# Shaping a nanobody to a phosphopantetheinyl transferase

How does a protein grip a surface that mixes charged, polar and greasy side chains? Water already suits the polar groups, so a binder that covers them has to offer replacement hydrogen bonds while also fitting closely around the hydrocarbon in between. That is the problem at this largely beta-strand site on a phosphopantetheinyl transferase from Bradyrhizobium cosmicum.

The target sequence, possibly one domain of the enzyme: MDTGKLLFVIKEAFYKSYFPVTGTFLEFHDVSVTIDMHDQSFHAELVQLSKPSLAGYRVIQGRFGNSCGHMVAVVAMPVQQSTARR

The starting nanobody: QVQLQESGGGLVQAGGSLRLSCAASGSVSSRNRRTWYRQAPGKQREWVATMTSSGRTTYASSVEGRFTLSRDNAKNTVYLQMNSLKPEDTAVYYCNLFQDNRNYWGQGTQVTVSS

Computed backbone of the complex, before any changes:
Amino acid sequence: MDTGKLLFVIKEAFYKSYFPVTGTFLEFHDVSVTIDMHDQSFHAELVQLSKPSLAGYRVIQGRFGNSCGHMVAVVAMPVQQSTARR
Amino acid sequence: QVQLQESGGGLVQAGGSLRLSCAASGSVSSRNRRTWYRQAPGKQREWVATMTSSGRTTYASSVEGRFTLSRDNAKNTVYLQMNSLKPEDTAVYYCNLFQDNRNYWGQGTQVTVSS
Repeated sequence: MDTGKLLFVIKEAFYKSYFPVTGTFLEFHDVSVTIDMHDQSFHAELVQLSKPSLAGYRVIQGRFGNSCGHMVAVVAMPVQQSTARR
Repeated sequence: QVQLQESGGGLVQAGGSLRLSCAASGSVSSRNRRTWYRQAPGKQREWVATMTSSGRTTYASSVEGRFTLSRDNAKNTVYLQMNSLKPEDTAVYYCNLFQDNRNYWGQGTQVTVSS
């Protein structure tokens, strides 16, 4: 497993979710990632305090894996879940 | 769908301890991450600690050494043992469950640490 490539893929997924909402560019060191290889999950923390949070959150969770031979990562925006309606 | 219920919050003196619980019910997967966040008035929600599906724990630097996550898989419950509490730990504490690329939240429990 190329850990450097995985880290880049995860940070890129975070950046792609971040820029459209905030209008702010992030540098590589602005985000700290904690990876769990056991369940292929991660959380990413916006550690640069001068940069705005993503919709009120500084930590976002996600998952990674392989799709059609490519390493991919998907972040999930935190949302409140409720009992299903309609 | 998953429902979370926090409990164990309250008022405590600085230096004291509290244990928070977060019970999960509904369609809980064995592959979930359990996280505590906190939010003080006028501040952004702050990550506190995460337990992975394998049981590994990570902590924010502000709480490491003082707070401990544990779990009871039979009850689908995680616990946050908070020791050596400080006034700056005062916040609403929220539990989060992450599975199937979705986040689930409890309604929060107030922790107030008086000096």

Every structure and outcome here is computed, and none is measured. Residues are numbered sequentially along each chain, without an antibody numbering scheme.

In the starting model, the binder's CDR1 loop reaches the target's strand around Ser41 and His43, CDR2 meets its Asp36 and Asp39, and CDR3 lies over its Gln61 and Pro78. At each step, a script swaps binder residues in the best design so far, which I call the reference.

1. Would you expect Arg33→Thr, Thr52→Ile and Asn103→Asp to loosen the binder's hold? Arg33 in CDR1 hydrogen-bonds to the target's Ser41, His43 and Gln61, Thr52 in CDR2 to its Asp36, and Asn103 in CDR3 to its Gln61. Yes, the predicted hold loosens, and no reliable complex emerges. Threonine lacks arginine's reach and isoleucine cannot hydrogen-bond through its side chain, but the blame cannot be divided among the swaps.

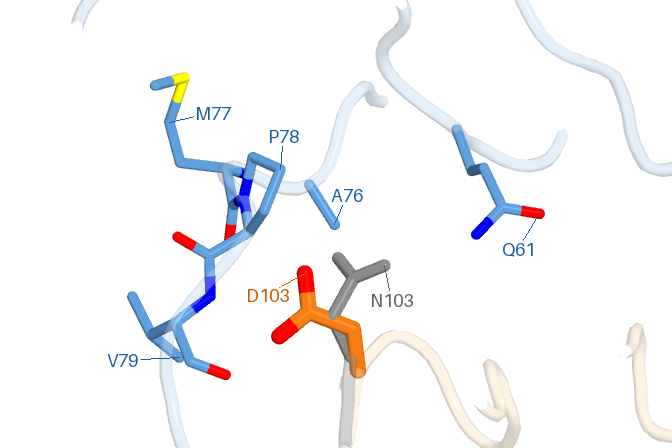
Asn103→Asp laid onto the reference pose near target Gln61 and Pro78, with the old side chain gray, the new one orange and target residues blue. Here and below, any dashes link polar atoms that lie close in one sampled model; only those that persist from model to model count as bonds in the text.

2. Would Arg31→Ile, Arg33→Thr and Asn103→Val help or hurt the interaction? Arg31 in CDR1 rests against the target's Asp39, while Arg33 and Asn103 both bond to its Gln61. They are predicted to hurt, leaving the binder's placement uncertain. Lost polar contacts around Gln61 are a plausible cause, though no swap is tested alone here.

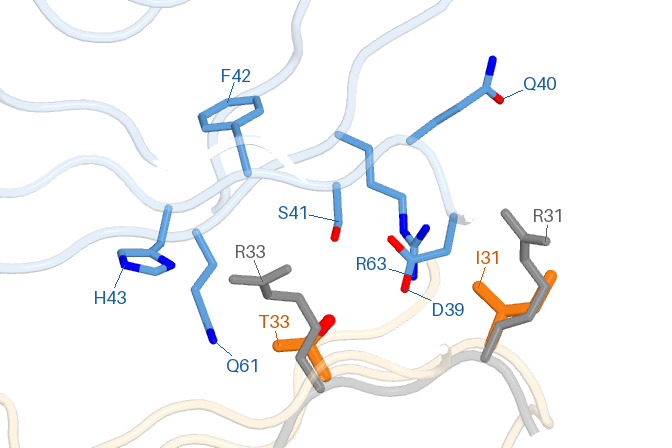
Arg33→Thr and Arg31→Ile beside target Asp39, Ser41, His43 and Gln61.

3. I'm curious: do Arg33→Tyr and Tyr104→Leu leave the target bound more firmly? Besides making its hydrogen bonds, Arg33 leans on the target's Phe42, whereas Tyr104 in CDR3 only grazes its Gln81. No, the prediction is less firm binding, with no settled pose. I suspect position 33, since a rigid ring with one hydroxyl is a poor substitute for arginine's flexible fan of hydrogen-bond donors.

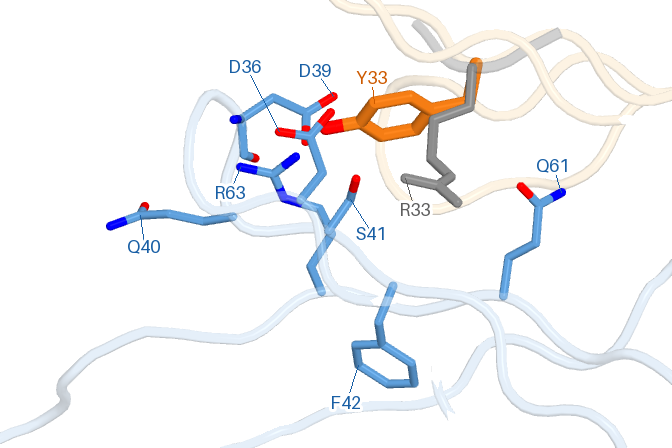
Arg33→Tyr laid onto the reference pose near target Ser41, Phe42 and Gln61.

4. Should we expect Ser53→Thr and Asn103→Pro to loosen the grip? The binder's Ser53 in CDR2 hydrogen-bonds to the target's Asp39, and Asn103 lies against its Pro78 while bonding to Gln61. Yes, the modelled grip loosens, and the docking is doubtful. Threonine adds a branch and proline constrains the backbone, so either could distort a contacting loop.

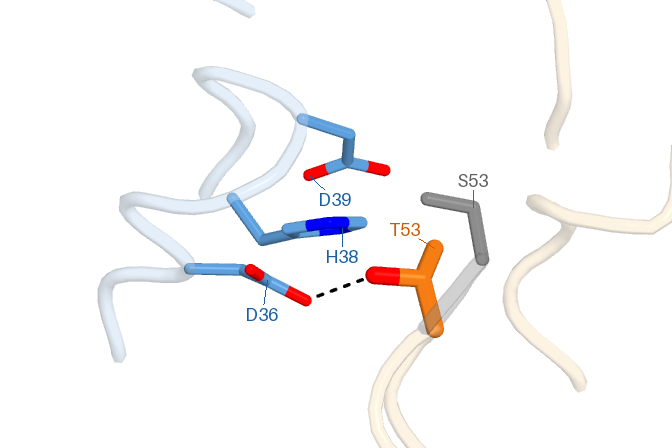
Ser53→Thr beside target Asp36, His38 and Asp39.

5. Would Ser54→Asn help or hurt? This CDR2 serine sits against the target's His38. Neither, really: predicted binding is about the same, and the reference stays. Asparagine touches the same histidine, which suggests there is room for a somewhat larger polar group but little to gain from it.

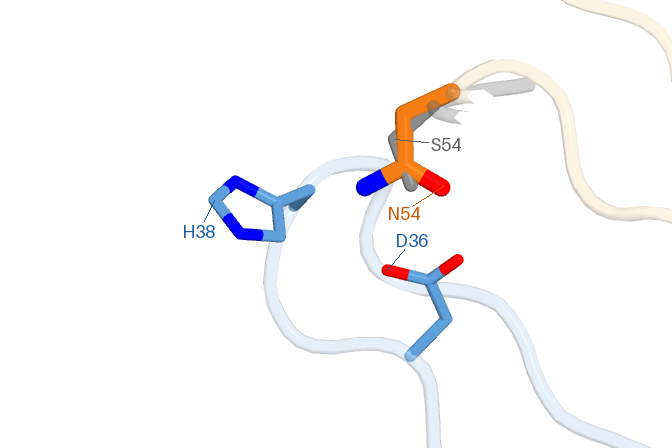
Ser54→Asn beside target Asp36 and His38.

6. Do Ser53→Asp, Arg56→Gln and Tyr104→His secure the target more firmly? The binder's Ser53 bonds to the target's Asp39, Arg56 in CDR2 has no lasting partner, and Tyr104 brushes the target's Gln81. No, computed binding is less firm, and the complex is poorly defined. Placing a carboxylate beside Asp39 while removing a nearby positive charge probably sits badly with this acidic patch.

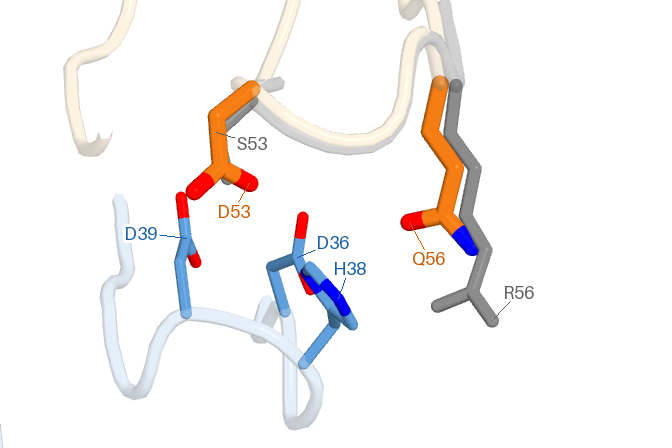
Ser53→Asp and Arg56→Gln near target Asp36, His38 and Asp39.

7. Would you expect Ser53→Asn, Arg102→Asp and Asn103→Leu to weaken the hold? Ser53 and Asn103 bond to the target's Asp39 and Gln61 respectively, and Arg102 in CDR3 skims its Gln81. Yes, the predicted hold weakens, with no dependable pose to inspect. Asparagine may be too large at 53, and leucine offers no polar group at 103, but their effects are entangled with the charge reversal.

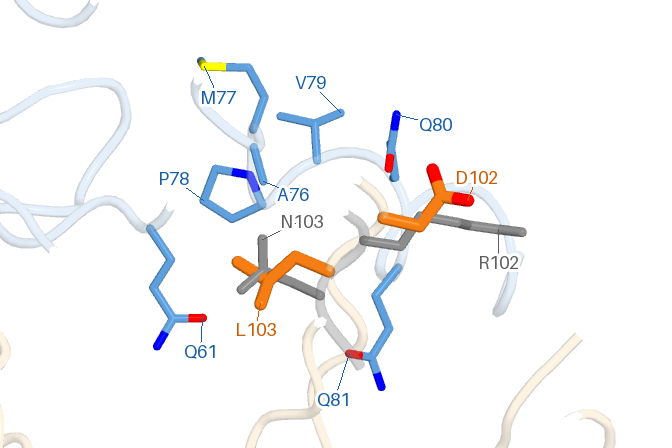
Asn103→Leu and Arg102→Asp near target Gln61, Pro78 and Gln81.

8. Would Ser53→Ala with Phe98→Leu help or hurt? The serine bonds to the target's Asp39, and Phe98 in CDR3 covers its Gln61, Gly62, Arg63 and Ala76. The pair is predicted to hurt, and the binder finds no clear position. One swap removes a hydroxyl and the other a flat ring, and either loss could matter.

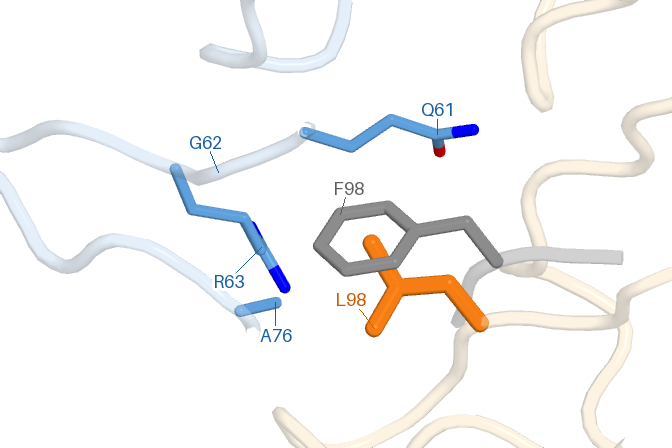
Phe98→Leu over target Gln61, Gly62, Arg63 and Ala76.

9. Does Arg31→Ile on its own leave the target more firmly bound? The arginine lies against the target's Asp39 without hydrogen-bonding to it. Yes, far more firmly in the prediction, and this becomes the reference. Isoleucine only brushes the target's Asp39 and Arg63, so its own contacts explain little. Elsewhere, the binder's Thr35 gains a bond to Gln61, and its Ser53 trades close packing on Asp39 for an added backbone bond to it. Perhaps removing a long, positive side chain near Arg63 lets the loops settle.

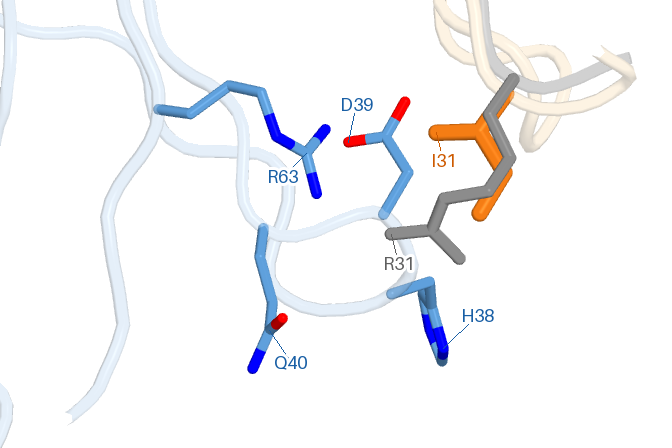
Arg31→Ile near target Asp39 and Arg63.

10. Would you expect Ser53→Thr alone to loosen the hold? The binder's serine now bonds to the target's Asp39 through both side chain and backbone. Yes, the predicted hold loosens sharply, and no trustworthy pose remains. Threonine keeps the hydroxyl, so its extra methyl probably crowds the site or shifts the loop.

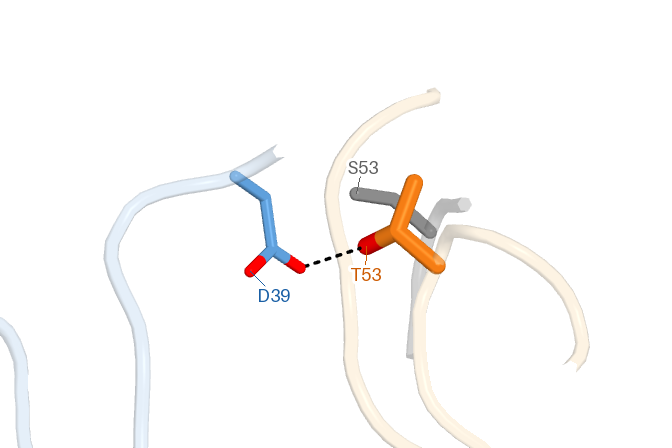
Ser53→Thr beside target Asp39.

11. Would Arg56→Asn and Asn103→Tyr help or hurt? Arg56 now makes glancing contact with the target's Asp36, while Asn103 bonds to its Gln61 and Met77 backbone and touches Pro78. They help predicted binding, and both pass into the new reference. Asn56 hydrogen-bonds to Asp36. Tyr103 bonds to the backbone of Gln61 and Ala76 and nestles against those residues, Met77 and Pro78, although the binder's Thr35 loses its Gln61 bond. Either new side chain could account for the gain.

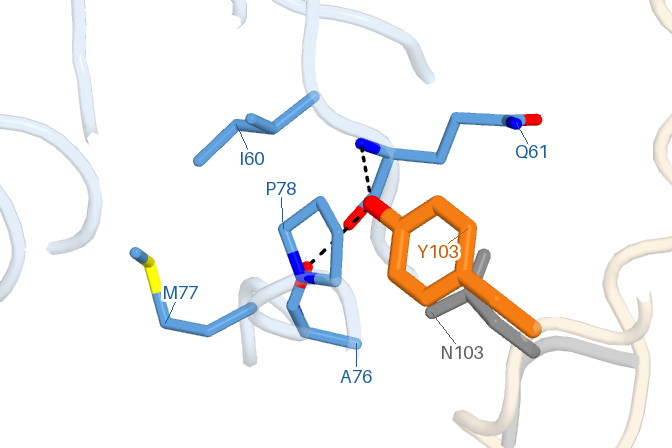
Asn103→Tyr among target Gln61, Ala76, Met77 and Pro78.

12. Do Arg33→Ile, Asn56→Met and Thr58→Tyr give a firmer complex? Arg33 still bonds to the target's Ser41, His43 and Gln61, Asn56 bonds to its Asp36, and Thr58 in CDR2 rests on its His43. No, the modelled binding is far less firm, and the pose is unresolved. Hydrophobic replacements at 33 and 56 likely strand polar partners, and tyrosine may crowd His43.

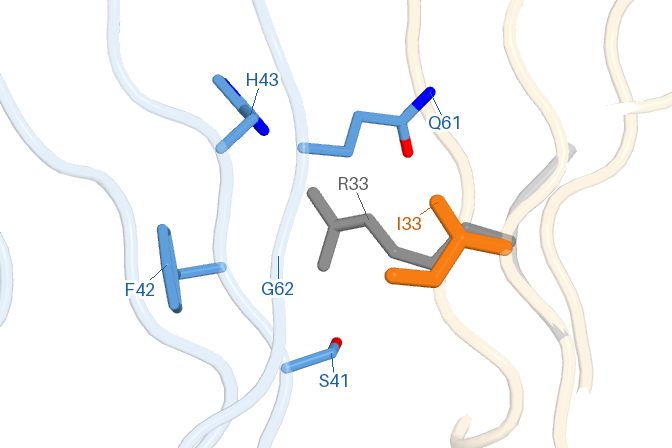
Arg33→Ile laid onto the reference pose near target Ser41, Phe42, His43 and Gln61.

13. Should Phe98→Tyr be expected to loosen the grip? The phenylalanine lies across the target's Gln61, Gly62 and Ala76. Yes, the predicted grip is much looser, without a convincing complex. Only a hydroxyl is added, so it seems hard to accommodate in this version of the interface, though there are no reliable contacts to show why.

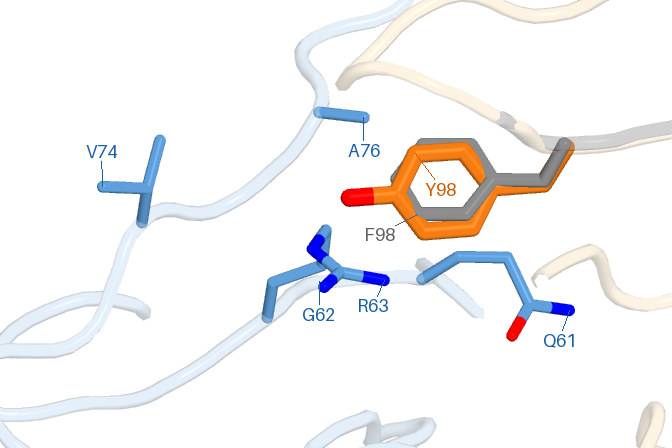
Phe98→Tyr near target Gln61, Gly62, Arg63 and Ala76.

14. Would Phe98→Leu by itself help or hurt? It replaces that same ring over the target's Gln61, Gly62 and Ala76. It hurts predicted binding badly, and the placement becomes unreliable. Glycine leaves the strand's backbone exposed, and a flat ring probably covers it better than branched leucine can.

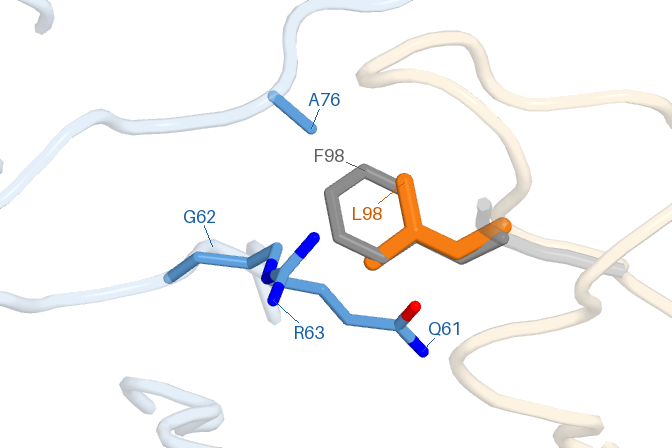
Phe98→Leu beside target Gln61, Gly62 and Ala76.

15. I wonder whether Thr35→Gln and Phe98→Tyr together hold the target more firmly. Thr35 in CDR1 hardly reaches the target's Gln61, which Phe98 covers along with Gly62 and Ala76. No, the computed hold is far less firm. Gln35 sits against Gln61 and bonds to it, but the binder's Asn96 loses its own bond there, and Tyr98 contacts Arg63 in place of Ala76. The larger side chains may be competing for space around Gln61.

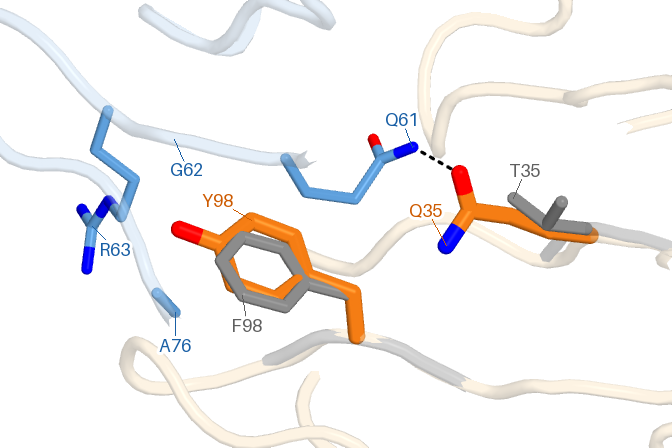
Phe98→Tyr and Thr35→Gln near target Gln61, Gly62, Arg63 and Ala76.

16. Would you expect Ser54→Tyr, Asn96→Leu and Tyr103→Ala to loosen the hold? Ser54 now bonds to the target's Asp36, Asn96 in CDR3 bonds to its Gln61, and Tyr103 spans Gln61 and the stretch from Ala76 to Pro78. Yes, the predicted hold loosens greatly, with no credible docking. Every swap disturbs a hydrogen bond, and alanine also gives up a broad contact, so the damage may well be shared.

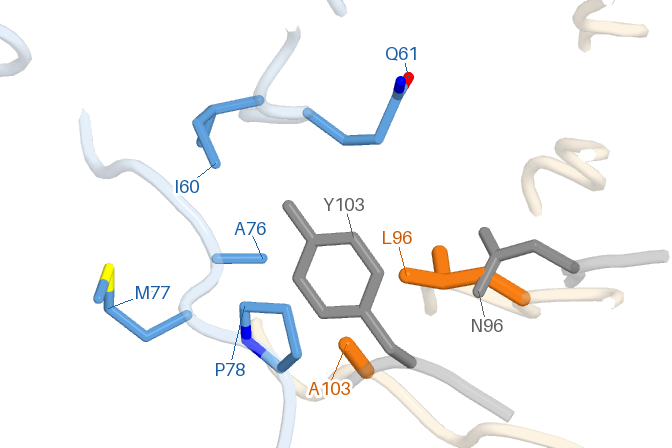
Tyr103→Ala and Asn96→Leu near target Gln61, Ala76, Met77 and Pro78.

17. Would Thr35→Gln, Phe98→Tyr and Tyr103→Asn help or hurt? Thr35 grazes the target's Gln61, and both rings lie against its Gln61 and Ala76. They are predicted to help, and all three are kept. Gln35 rests on Gln61, while Tyr98 retains phenylalanine's contacts and bonds to the target's Arg63 backbone. Asn103 bonds to the Ala76 and Met77 backbone and touches Pro78. The binder's Arg33 gains a bond to the Phe42 backbone, its Asn101 meets Val74, and its Tyr37 bonds to Gln61 as Asn96 lets go. Only position 103 differs from step 15, so the smaller residue there probably makes room for Gln35 and Tyr98.

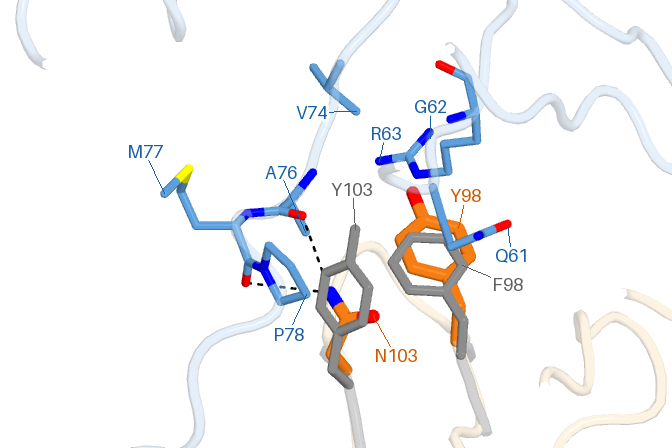
Tyr103→Asn and Phe98→Tyr near target Gln61, Gly62, Arg63, Ala76 and Pro78.

The design from step 17 is the best overall, with a confidently modelled interface and far better predicted binding than the start. It carries Arg31→Ile, Thr35→Gln, Arg56→Asn and Phe98→Tyr, with position 103 back at its original asparagine.

The final sequence: QVQLQESGGGLVQAGGSLRLSCAASGSVSSINRRQWYRQAPGKQREWVATMTSSGNTTYASSVEGRFTLSRDNAKNTVYLQMNSLKPEDTAVYYCNLYQDNRNYWGQGTQVTVSS

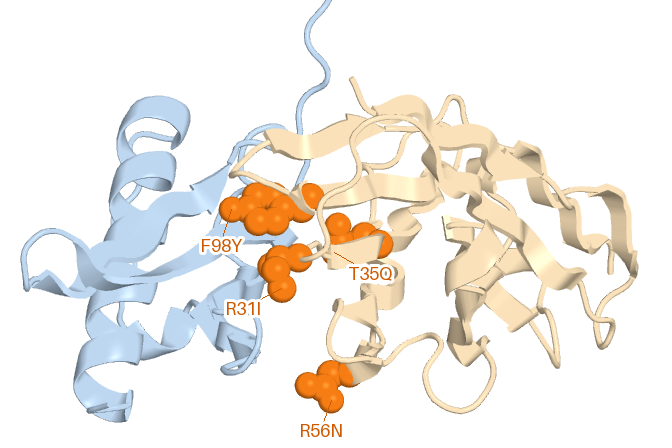
The whole final complex, with the target pale blue, the binder pale orange and the side chains that differ from the start as orange spheres.

So what does this target want? Along its central strands, the predictions favor a long hydrogen-bond donor, Arg33, reaching the target's Ser41, His43 and Gln61. Every variant lacking it fares worse, though each carries other swaps too. The binder's framework residues Tyr37, Trp47 and Trp105, never varied, add aromatic cover over the target's His43, Tyr57, Val59 and Pro78.

At the target's Asp36 and Asp39, the models favor small, neutral polar residues: the binder's Thr52, Ser53, Ser54 and Asn56. Position 54 accepts asparagine, but even threonine is best avoided at 53. Nearby, isoleucine is strongly preferred to arginine at 31, despite the neighboring acid.

Over the target's Gly62 and Ala76, the predictions favor an aromatic ring at binder position 98 and disfavor leucine. That ring has to be chosen along with its neighbors. Phe98 suits Tyr103, while Tyr98 fares well in the company of Gln35 and the compact Asn103. Avoid pairing tyrosines at 98 and 103, and give the polar groups around the target's Gln61 partners without crowding them.